# Reshaping a nanobody against a Blochmannia sulfurtransferase

The target, a Blochmannia sulfurtransferase or one domain of it: MNQDKTNIITDLNGYLINTQDWNEKIAIKLAQSEGIILNSIHWKIIYFVRMFYQEYSMFPKIQTLINIIATQHNQKKGNSRYLIQLFPKKSVAQQIAKIAGLPKPKKCL

The starting nanobody: EVQLVESGGGVVQPGGSLRLSCVASRIISRLNMIAWYRQTPGNQRDWLATISRRGRKQYADSVKGRFTVSRDNAKNTVYLQMNSLRPEDTALYYCRDLRHDYWGQGTLVTVSS

Predicted starting complex, target first:
Amino acid sequence: MNQDKTNIITDLNGYLINTQDWNEKIAIKLAQSEGIILNSIHWKIIYFVRMFYQEYSMFPKIQTLINIIATQHNQKKGNSRYLIQLFPKKSVAQQIAKIAGLPKPKKCL
Amino acid sequence: EVQLVESGGGVVQPGGSLRLSCVASRIISRLNMIAWYRQTPGNQRDWLATISRRGRKQYADSVKGRFTVSRDNAKNTVYLQMNSLRPEDTALYYCRDLRHDYWGQGTLVTVSS
Repeated sequence: MNQDKTNIITDLNGYLINTQDWNEKIAIKLAQSEGIILNSIHWKIIYFVRMFYQEYSMFPKIQTLINIIATQHNQKKGNSRYLIQLFPKKSVAQQIAKIAGLPKPKKCL
Repeated sequence: EVQLVESGGGVVQPGGSLRLSCVASRIISRLNMIAWYRQTPGNQRDWLATISRRGRKQYADSVKGRFTVSRDNAKNTVYLQMNSLRPEDTALYYCRDLRHDYWGQGTLVTVSS
């Protein structure tokens, strides 16, 4: 209902402080701050990681994301190259988590 | 090791329907978040649909409206209902456990005129 008051409050590392505030407008702004214009493949990944987090309270394995993405491209690679093209910064998992409004991924997967 | 078993594949005419099933090979294993994929010769496996344990669903654009994923937790089974089948739906269909990254062996669907 109220859309023009989107004060996006993140911590110093770019993670959304109030994860309950997440919506698609906020995701677009978070992606823009990461240098990304979201396309349909980005959105499928974002909603997948949010769904996975809601069920398991953890970030999915990167290999799972790679396999989902590989089926959407001509390159057909089960490797991280596709994922890096979509989310090009140093830590792909961290970039996705920021945009998806999730906590910083833990290494215990 | 847990394995997944797909079943329900077969030969069907265009416009027909099939329902695929995915179960864990060991009776004590509960199915997690499950995705369906398909593969044609010379191509990679294409993601089709995902269903969470709570029943949340996501579909590839190519099958949205024709395919429905569902689950029956009492039977520890996930289903893929495929309607309005076309010859291009001919493929080997796989289910995959997304929590632990297990794959099944596949079930063949042939849509022929």

The site is mostly helical, taking in target residues Lys44, Phe48, Met51, Glu55 and Tyr56 on one stretch and Thr64 to Gln72 on another, with adjoining loops. Numbering runs sequentially along each chain, without an antibody scheme. All structures and binding effects here are computed, and none has been measured.

Each mutant is built on and compared with the template, the best design so far. Substitutions always refer to the nanobody.

## Arg96Thr + Asp101Ser

Q: What happens when CDR3 trades two charges for small hydroxyl groups?

A: The mutant scores below the template. Arg96 rests against target Asn67, and Asp101 grazes target Gln63 and Thr64, but neither replacement holds a contact. Binder Asn32 also loses its hydrogen bond to target Tyr56.

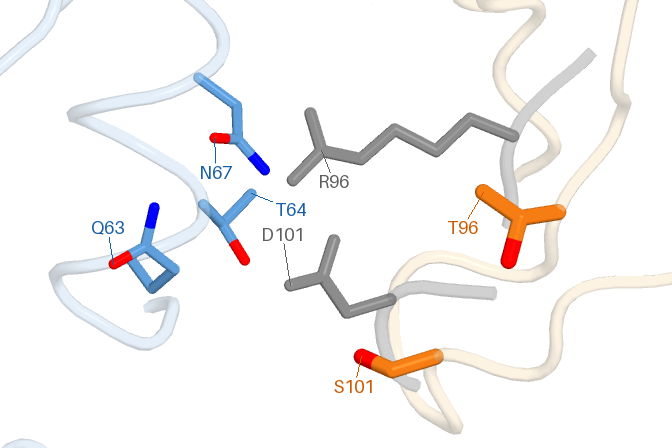
Arg96Thr + Asp101Ser near target Gln63, Thr64 and Asn67, with old side chains gray, new ones orange and target residues blue. Throughout, dashed lines are the polar contacts of just the one model drawn; the discussion ignores those that don't recur across predictions.

## Thr50Tyr

Q: How does an aromatic ring fare at CDR2 position 50?

A: The modelled interaction gets much weaker. Thr50 lies against target Met51, whereas the tyrosine mutant has no reliable docking. The ring probably needs more room than this spot offers.

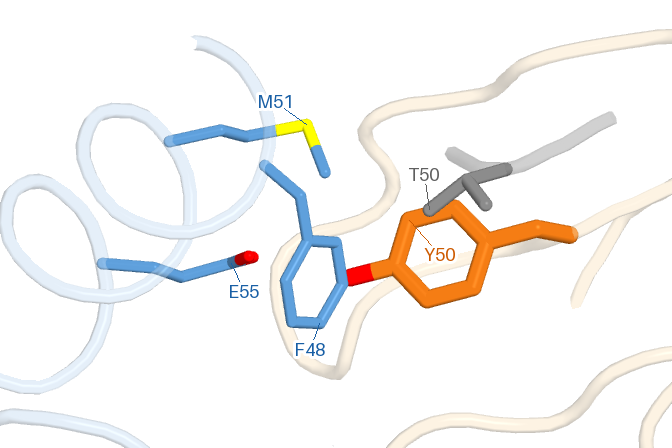
Thr50Tyr with target Phe48, Met51 and Glu55.

## Ser52Leu

Q: And leucine in place of a CDR2 serine?

A: This is expected to be a weaker binder. Ser52 touches target Met51 and hydrogen-bonds to target Glu55; leucine touches both but cannot make that bond. Binder Arg56 gains a salt bridge to Glu55, yet binder Met33 loses its hold on target Phe48 and Met51 and its backbone bond to Tyr56. Leucine may be crowding it.

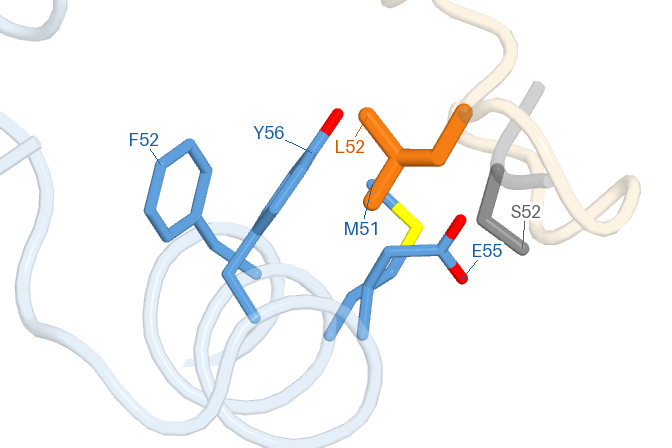
Ser52Leu with target Met51, Phe52, Glu55 and Tyr56.

## Arg99Asn + Asp101Glu

Q: Suppose one CDR3 side chain shrinks while another grows?

A: The mutant scores far below the template. Arg99 leans on target Tyr56, and Asp101 is marginal. With both replaced, no trustworthy complex emerges, and this pair alone cannot say which substitution is responsible.

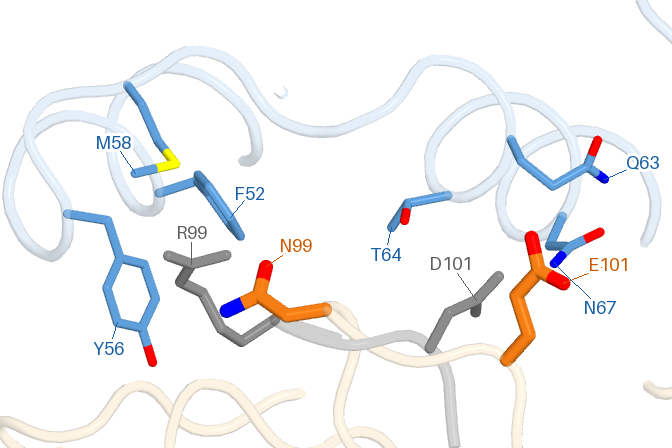
Arg99Asn + Asp101Glu, overlaid on the template's pose, near target Tyr56, Met58 and Thr64.

## Tyr59Trp + Leu98Met + Arg99Met

Q: What do a larger CDR2 ring and two CDR3 methionines bring?

A: The modelled interaction weakens. Met98 keeps leucine's contact with target Phe48, and Met99 reaches target Met58 as well as Tyr56. Trp59 gives up a faint touch on target Lys44, and binder Asn32 loses its bond to Tyr56. Added nonpolar contact does not guarantee a gain.

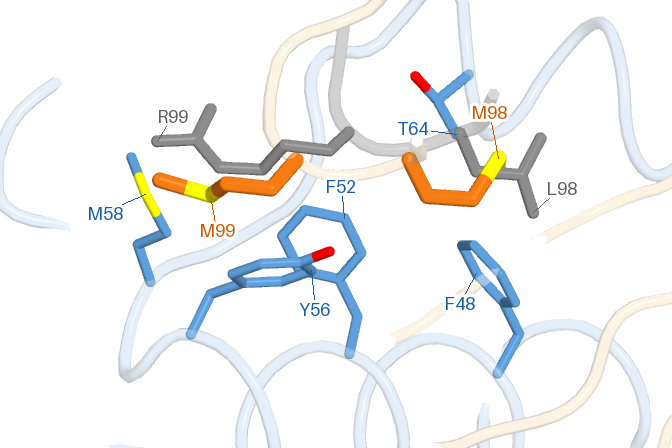
Leu98Met + Arg99Met with target Phe48, Tyr56 and Met58.

## Arg99Asn

Q: What does asparagine at 99 do by itself?

A: It is expected to give a much weaker binder. Arginine's contact with target Tyr56 gives way to an unreliable docking, so this substitution suffices to explain the earlier result with Asp101Glu. Asparagine may be too short to lie along the ring.

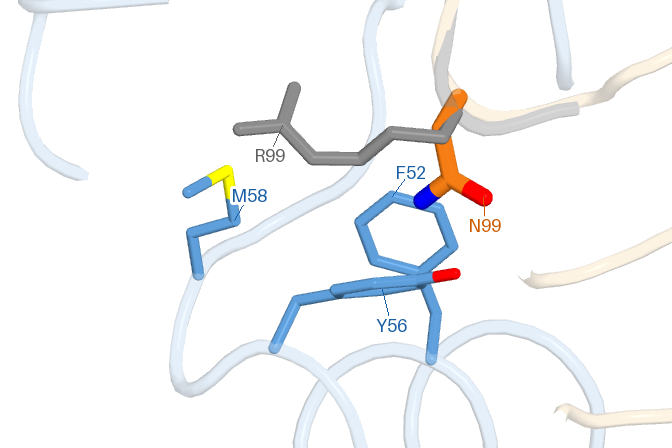
Arg99Asn, overlaid on the template's pose, with target Phe52, Tyr56 and Met58.

## Arg53Gln + Arg99Tyr

Q: What if the two arginines beside target Tyr56 become neutral?

A: The mutant scores below the template. In CDR2, Gln53 retains the backbone bond and contact with target Glu55 but no longer reaches Tyr56. Tyr99 still touches that ring. Less positive charge near Glu55 might matter, though the substitutions are not separated.

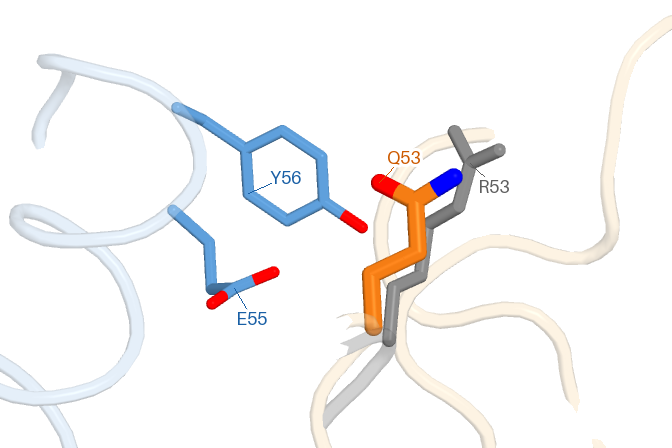
Arg53Gln with target Glu55 and Tyr56.

## Asn32Arg

Q: How does arginine fare in CDR1?

A: The modelled interaction gets stronger, and this mutant becomes the template. Asn32 hydrogen-bonds to target Tyr56. Arg32 gives up that bond but stays against the ring, adding a salt bridge to target Glu55 and a hydrogen bond to its backbone. A long, positive side chain seems to suit an acid beside an aromatic ring.

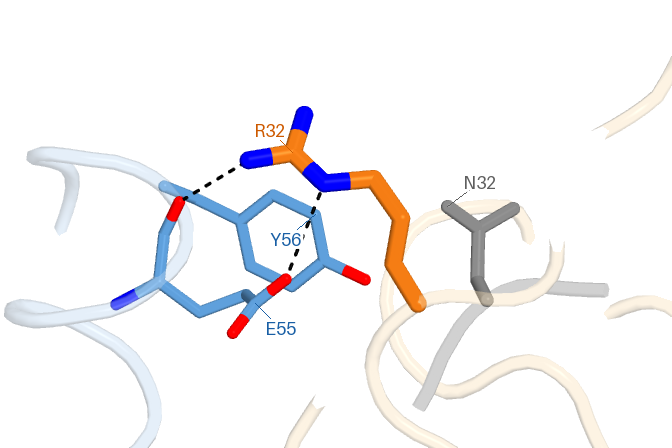
Asn32Arg with target Glu55 and Tyr56.

## Arg56Ser

Q: What follows from shortening CDR2 position 56?

A: The mutant scores about level with the template, which stays. Arg56 contacts target Met51 and hydrogen-bonds to target Gln54, while serine only brushes Met51. Those contacts apparently contribute little.

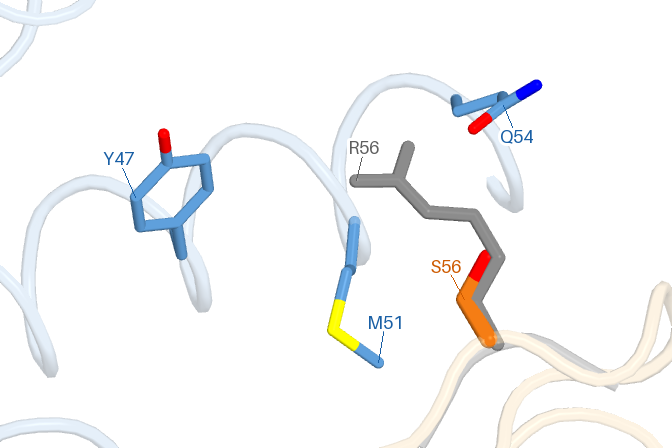
Arg56Ser with target Tyr47, Met51 and Gln54.

## Arg32Tyr + Thr50Phe + Arg56Phe

Q: What about three aromatic rings across CDR1 and CDR2?

A: This is expected to be a far weaker binder. No dependable complex is found. The mutant removes Arg32's salt bridge to target Glu55, replaces Arg56 beside target Gln54, and enlarges position 50 near target Met51. The last change echoes Thr50Tyr, but any of the three could contribute.

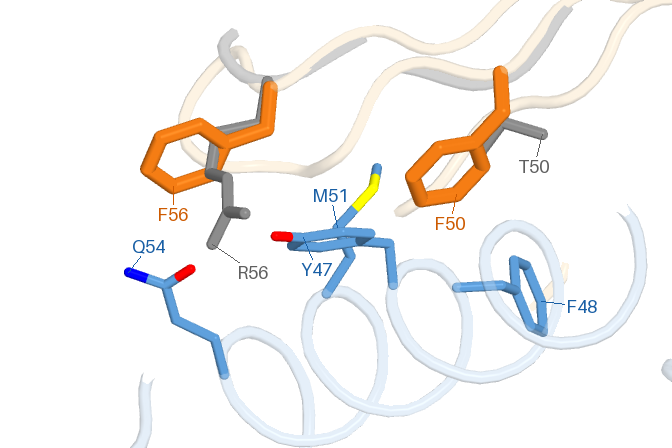
Thr50Phe + Arg56Phe, overlaid on the template's pose, with target Phe48, Met51 and Gln54.

## Ser52Asn + Arg53Ser

Q: How do two compact polar residues fare in CDR2?

A: The mutant scores above the template and replaces it. Ser52 only skims target Met51 and Glu55 here, whereas Asn52 hydrogen-bonds to target Gln54. Ser53 keeps the backbone bond to Glu55 and exchanges arginine's salt bridge for a hydrogen bond. With binder Arg32 already pairing with that acid, a second charge may be unnecessary. The pair gains even though binder Trp47 loses contact with target Thr71.

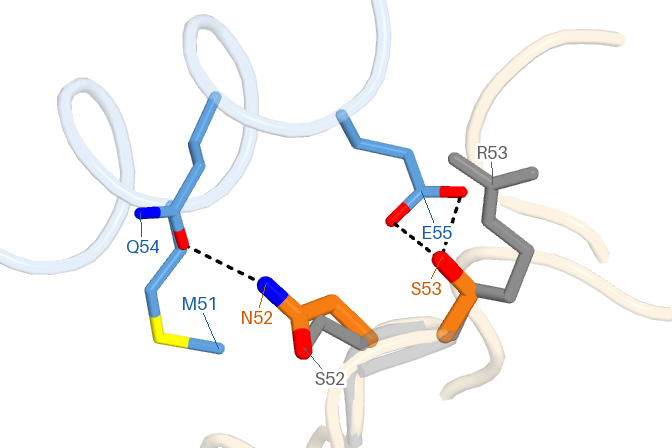
Ser52Asn + Arg53Ser with target Met51, Gln54 and Glu55.

## Gln58Pro + Arg99Phe + Asp101Tyr

Q: What comes of a CDR2 proline and two CDR3 rings?

A: The modelled interaction becomes much weaker. Pro58 touches target Met51 but lacks glutamine's bond to the target Lys44 backbone. Phe99 keeps target Tyr56 and swaps Met58 for Phe52, while Tyr101 turns a faint contact with target Thr64 into hydrogen bonds. The nanobody shifts, and its Asp61 loses a salt bridge to Lys44. The new contacts may not repay that displacement.

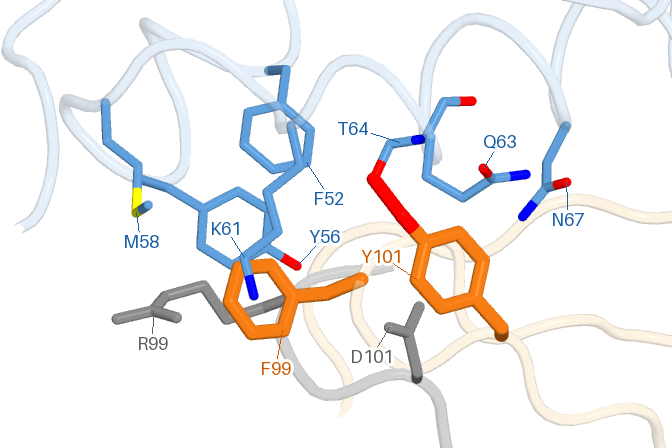
Arg99Phe + Asp101Tyr with target Phe52, Tyr56, Thr64 and Asn67.

## Asn52Arg + Leu98Ile + Arg99Asn

Q: Suppose CDR2 gains an arginine while CDR3 loses one and changes its leucine?

A: The mutant scores far below the template. The altered positions had engaged target Gln54, Phe48, and Tyr56 with Met58, respectively; now the docking is uncertain. Arg99Asn had this effect alone, so little can be inferred about its companions.

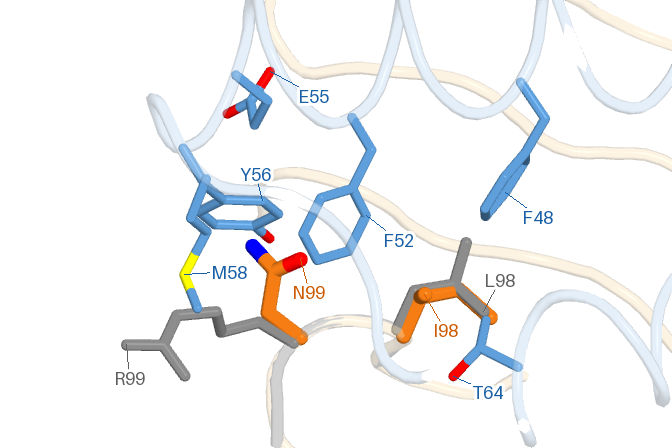
Leu98Ile + Arg99Asn, overlaid on the template's pose, with target Phe48, Tyr56 and Met58.

## Lys57Thr

Q: What does threonine do at CDR2 position 57?

A: Predicted binding is essentially unchanged, and the template stays. Both residues merely graze target Met51. Binder Arg56 and Gln58 lose some packing, at no evident cost.

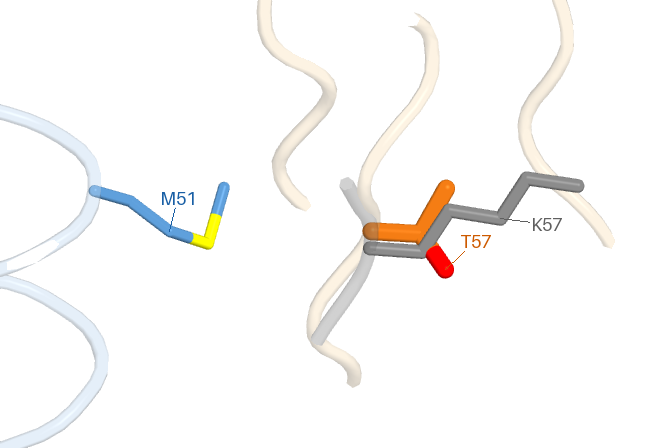
Lys57Thr with target Met51.

## Arg96Ala

Q: What if CDR3 position 96 is cut back to a methyl group?

A: The mutant scores much like the template and is not kept. Arginine's light touch on target Thr64 and Asn67 disappears, while binder Leu98 picks up Thr64 and binder Arg99 picks up target Phe52.

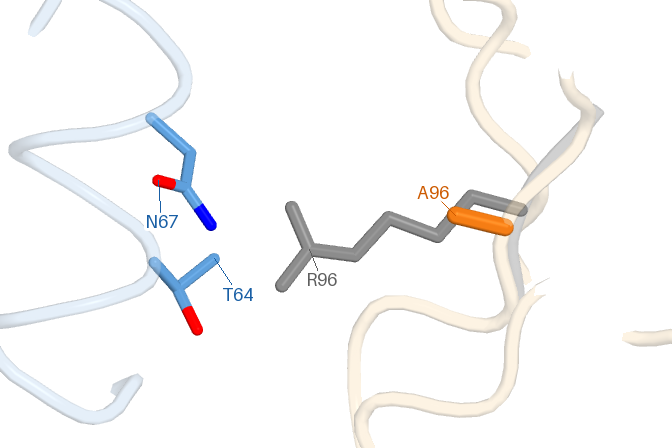
Arg96Ala with target Thr64 and Asn67.

## Arg96His

Q: And histidine at the same position?

A: The modelled interaction again holds level, leaving the template in place. Histidine makes no lasting contact where arginine skims target Thr64 and Asn67. Position 96 looks tolerant in this template.

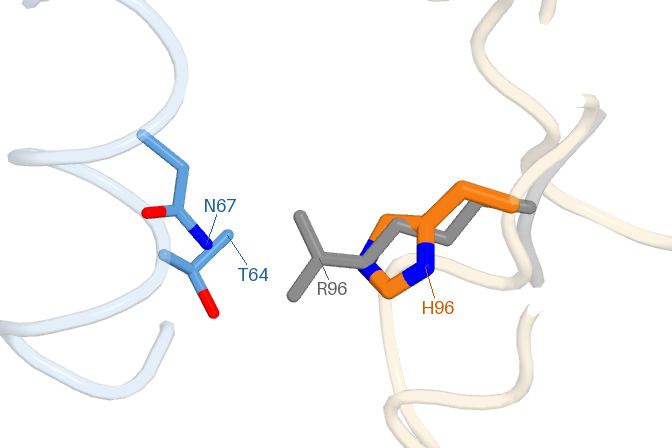
Arg96His with target Thr64 and Asn67.

## Lys57Thr + Gln58Met + Arg99Lys

Q: What happens when two CDR2 substitutions join a lysine in CDR3?

A: The mutant is expected to be a stronger binder and becomes the template. Met58 trades glutamine's bond to the target Lys44 backbone for packing against target Lys44, Tyr47, Phe48 and Met51, a largely nonpolar patch that plausibly suits methionine. Lys99 preserves the contacts with target Tyr56 and Met58, and Thr57 makes no steady contact. Framework Gln44 also gains bonds to target Asn67 and Lys76. Lys57Thr was neutral alone, which points to the other two without separating them.

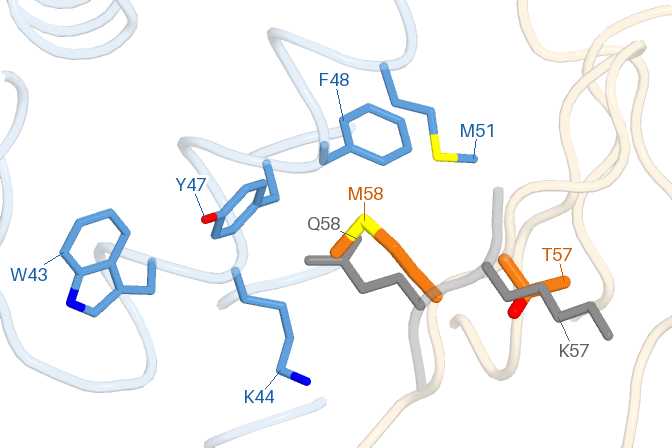
Lys57Thr + Gln58Met with target Lys44, Tyr47, Phe48 and Met51.

## Thr50Ile

Q: How does isoleucine compare with threonine at 50?

A: It scores below the template. The contact moves from target Met51 to Phe48, and framework Gln44 and Arg45 lose their bonds to target Asn67, with Gln44 also losing its bond to Lys76. Even modest extra bulk may change how the nanobody sits.

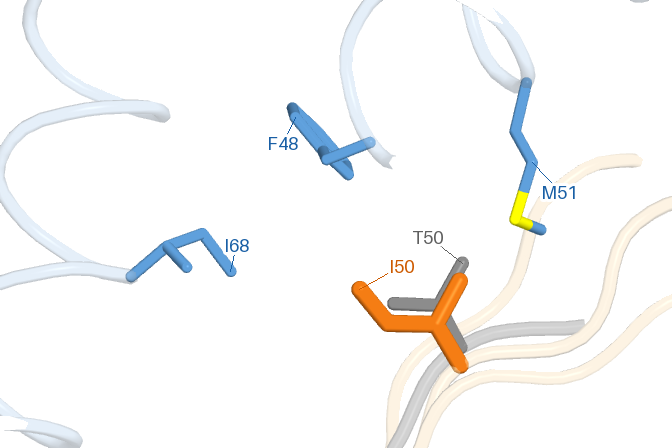
Thr50Ile with target Phe48, Met51 and Ile68.

## What this target wants

The best design carries Asn32Arg + Ser52Asn + Arg53Ser + Lys57Thr + Gln58Met + Arg99Lys. It scores far above the start, with a confidently predicted interface.

Its sequence: EVQLVESGGGVVQPGGSLRLSCVASRIISRLRMIAWYRQTPGNQRDWLATINSRGRTMYADSVKGRFTVSRDNAKNTVYLQMNSLRPEDTALYYCRDLKHDYWGQGTLVTVSS

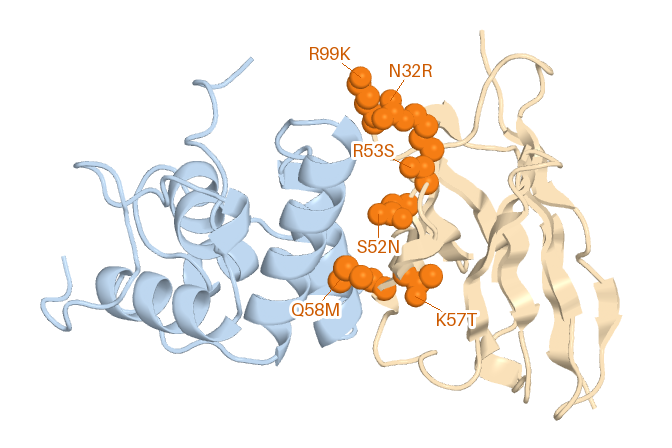
The final complex, with the target pale blue, the nanobody pale orange and side chains that differ from the start as orange spheres.

Around target Glu55 and Tyr56, the predictions favor arginine at binder position 32, compact polar residues at 52 and 53, and a long, positive side chain at 99. Over the nonpolar patch around target Phe48 and Met51, the favored design places binder Met33, Met58 and Leu98 beside a small Thr50. Binder Asp61 pairs with target Lys44, and framework residues 43 to 47 reach target Asn67, Thr71 and Lys76. Of these choices, only Arg32 is shown to be a gain on its own.

Binder positions 56, 57 and 96 tolerate the single substitutions tried. The predictions argue against larger residues at 50, leucine at 52, asparagine at 99, and combinations that add contacts while shifting the whole nanobody.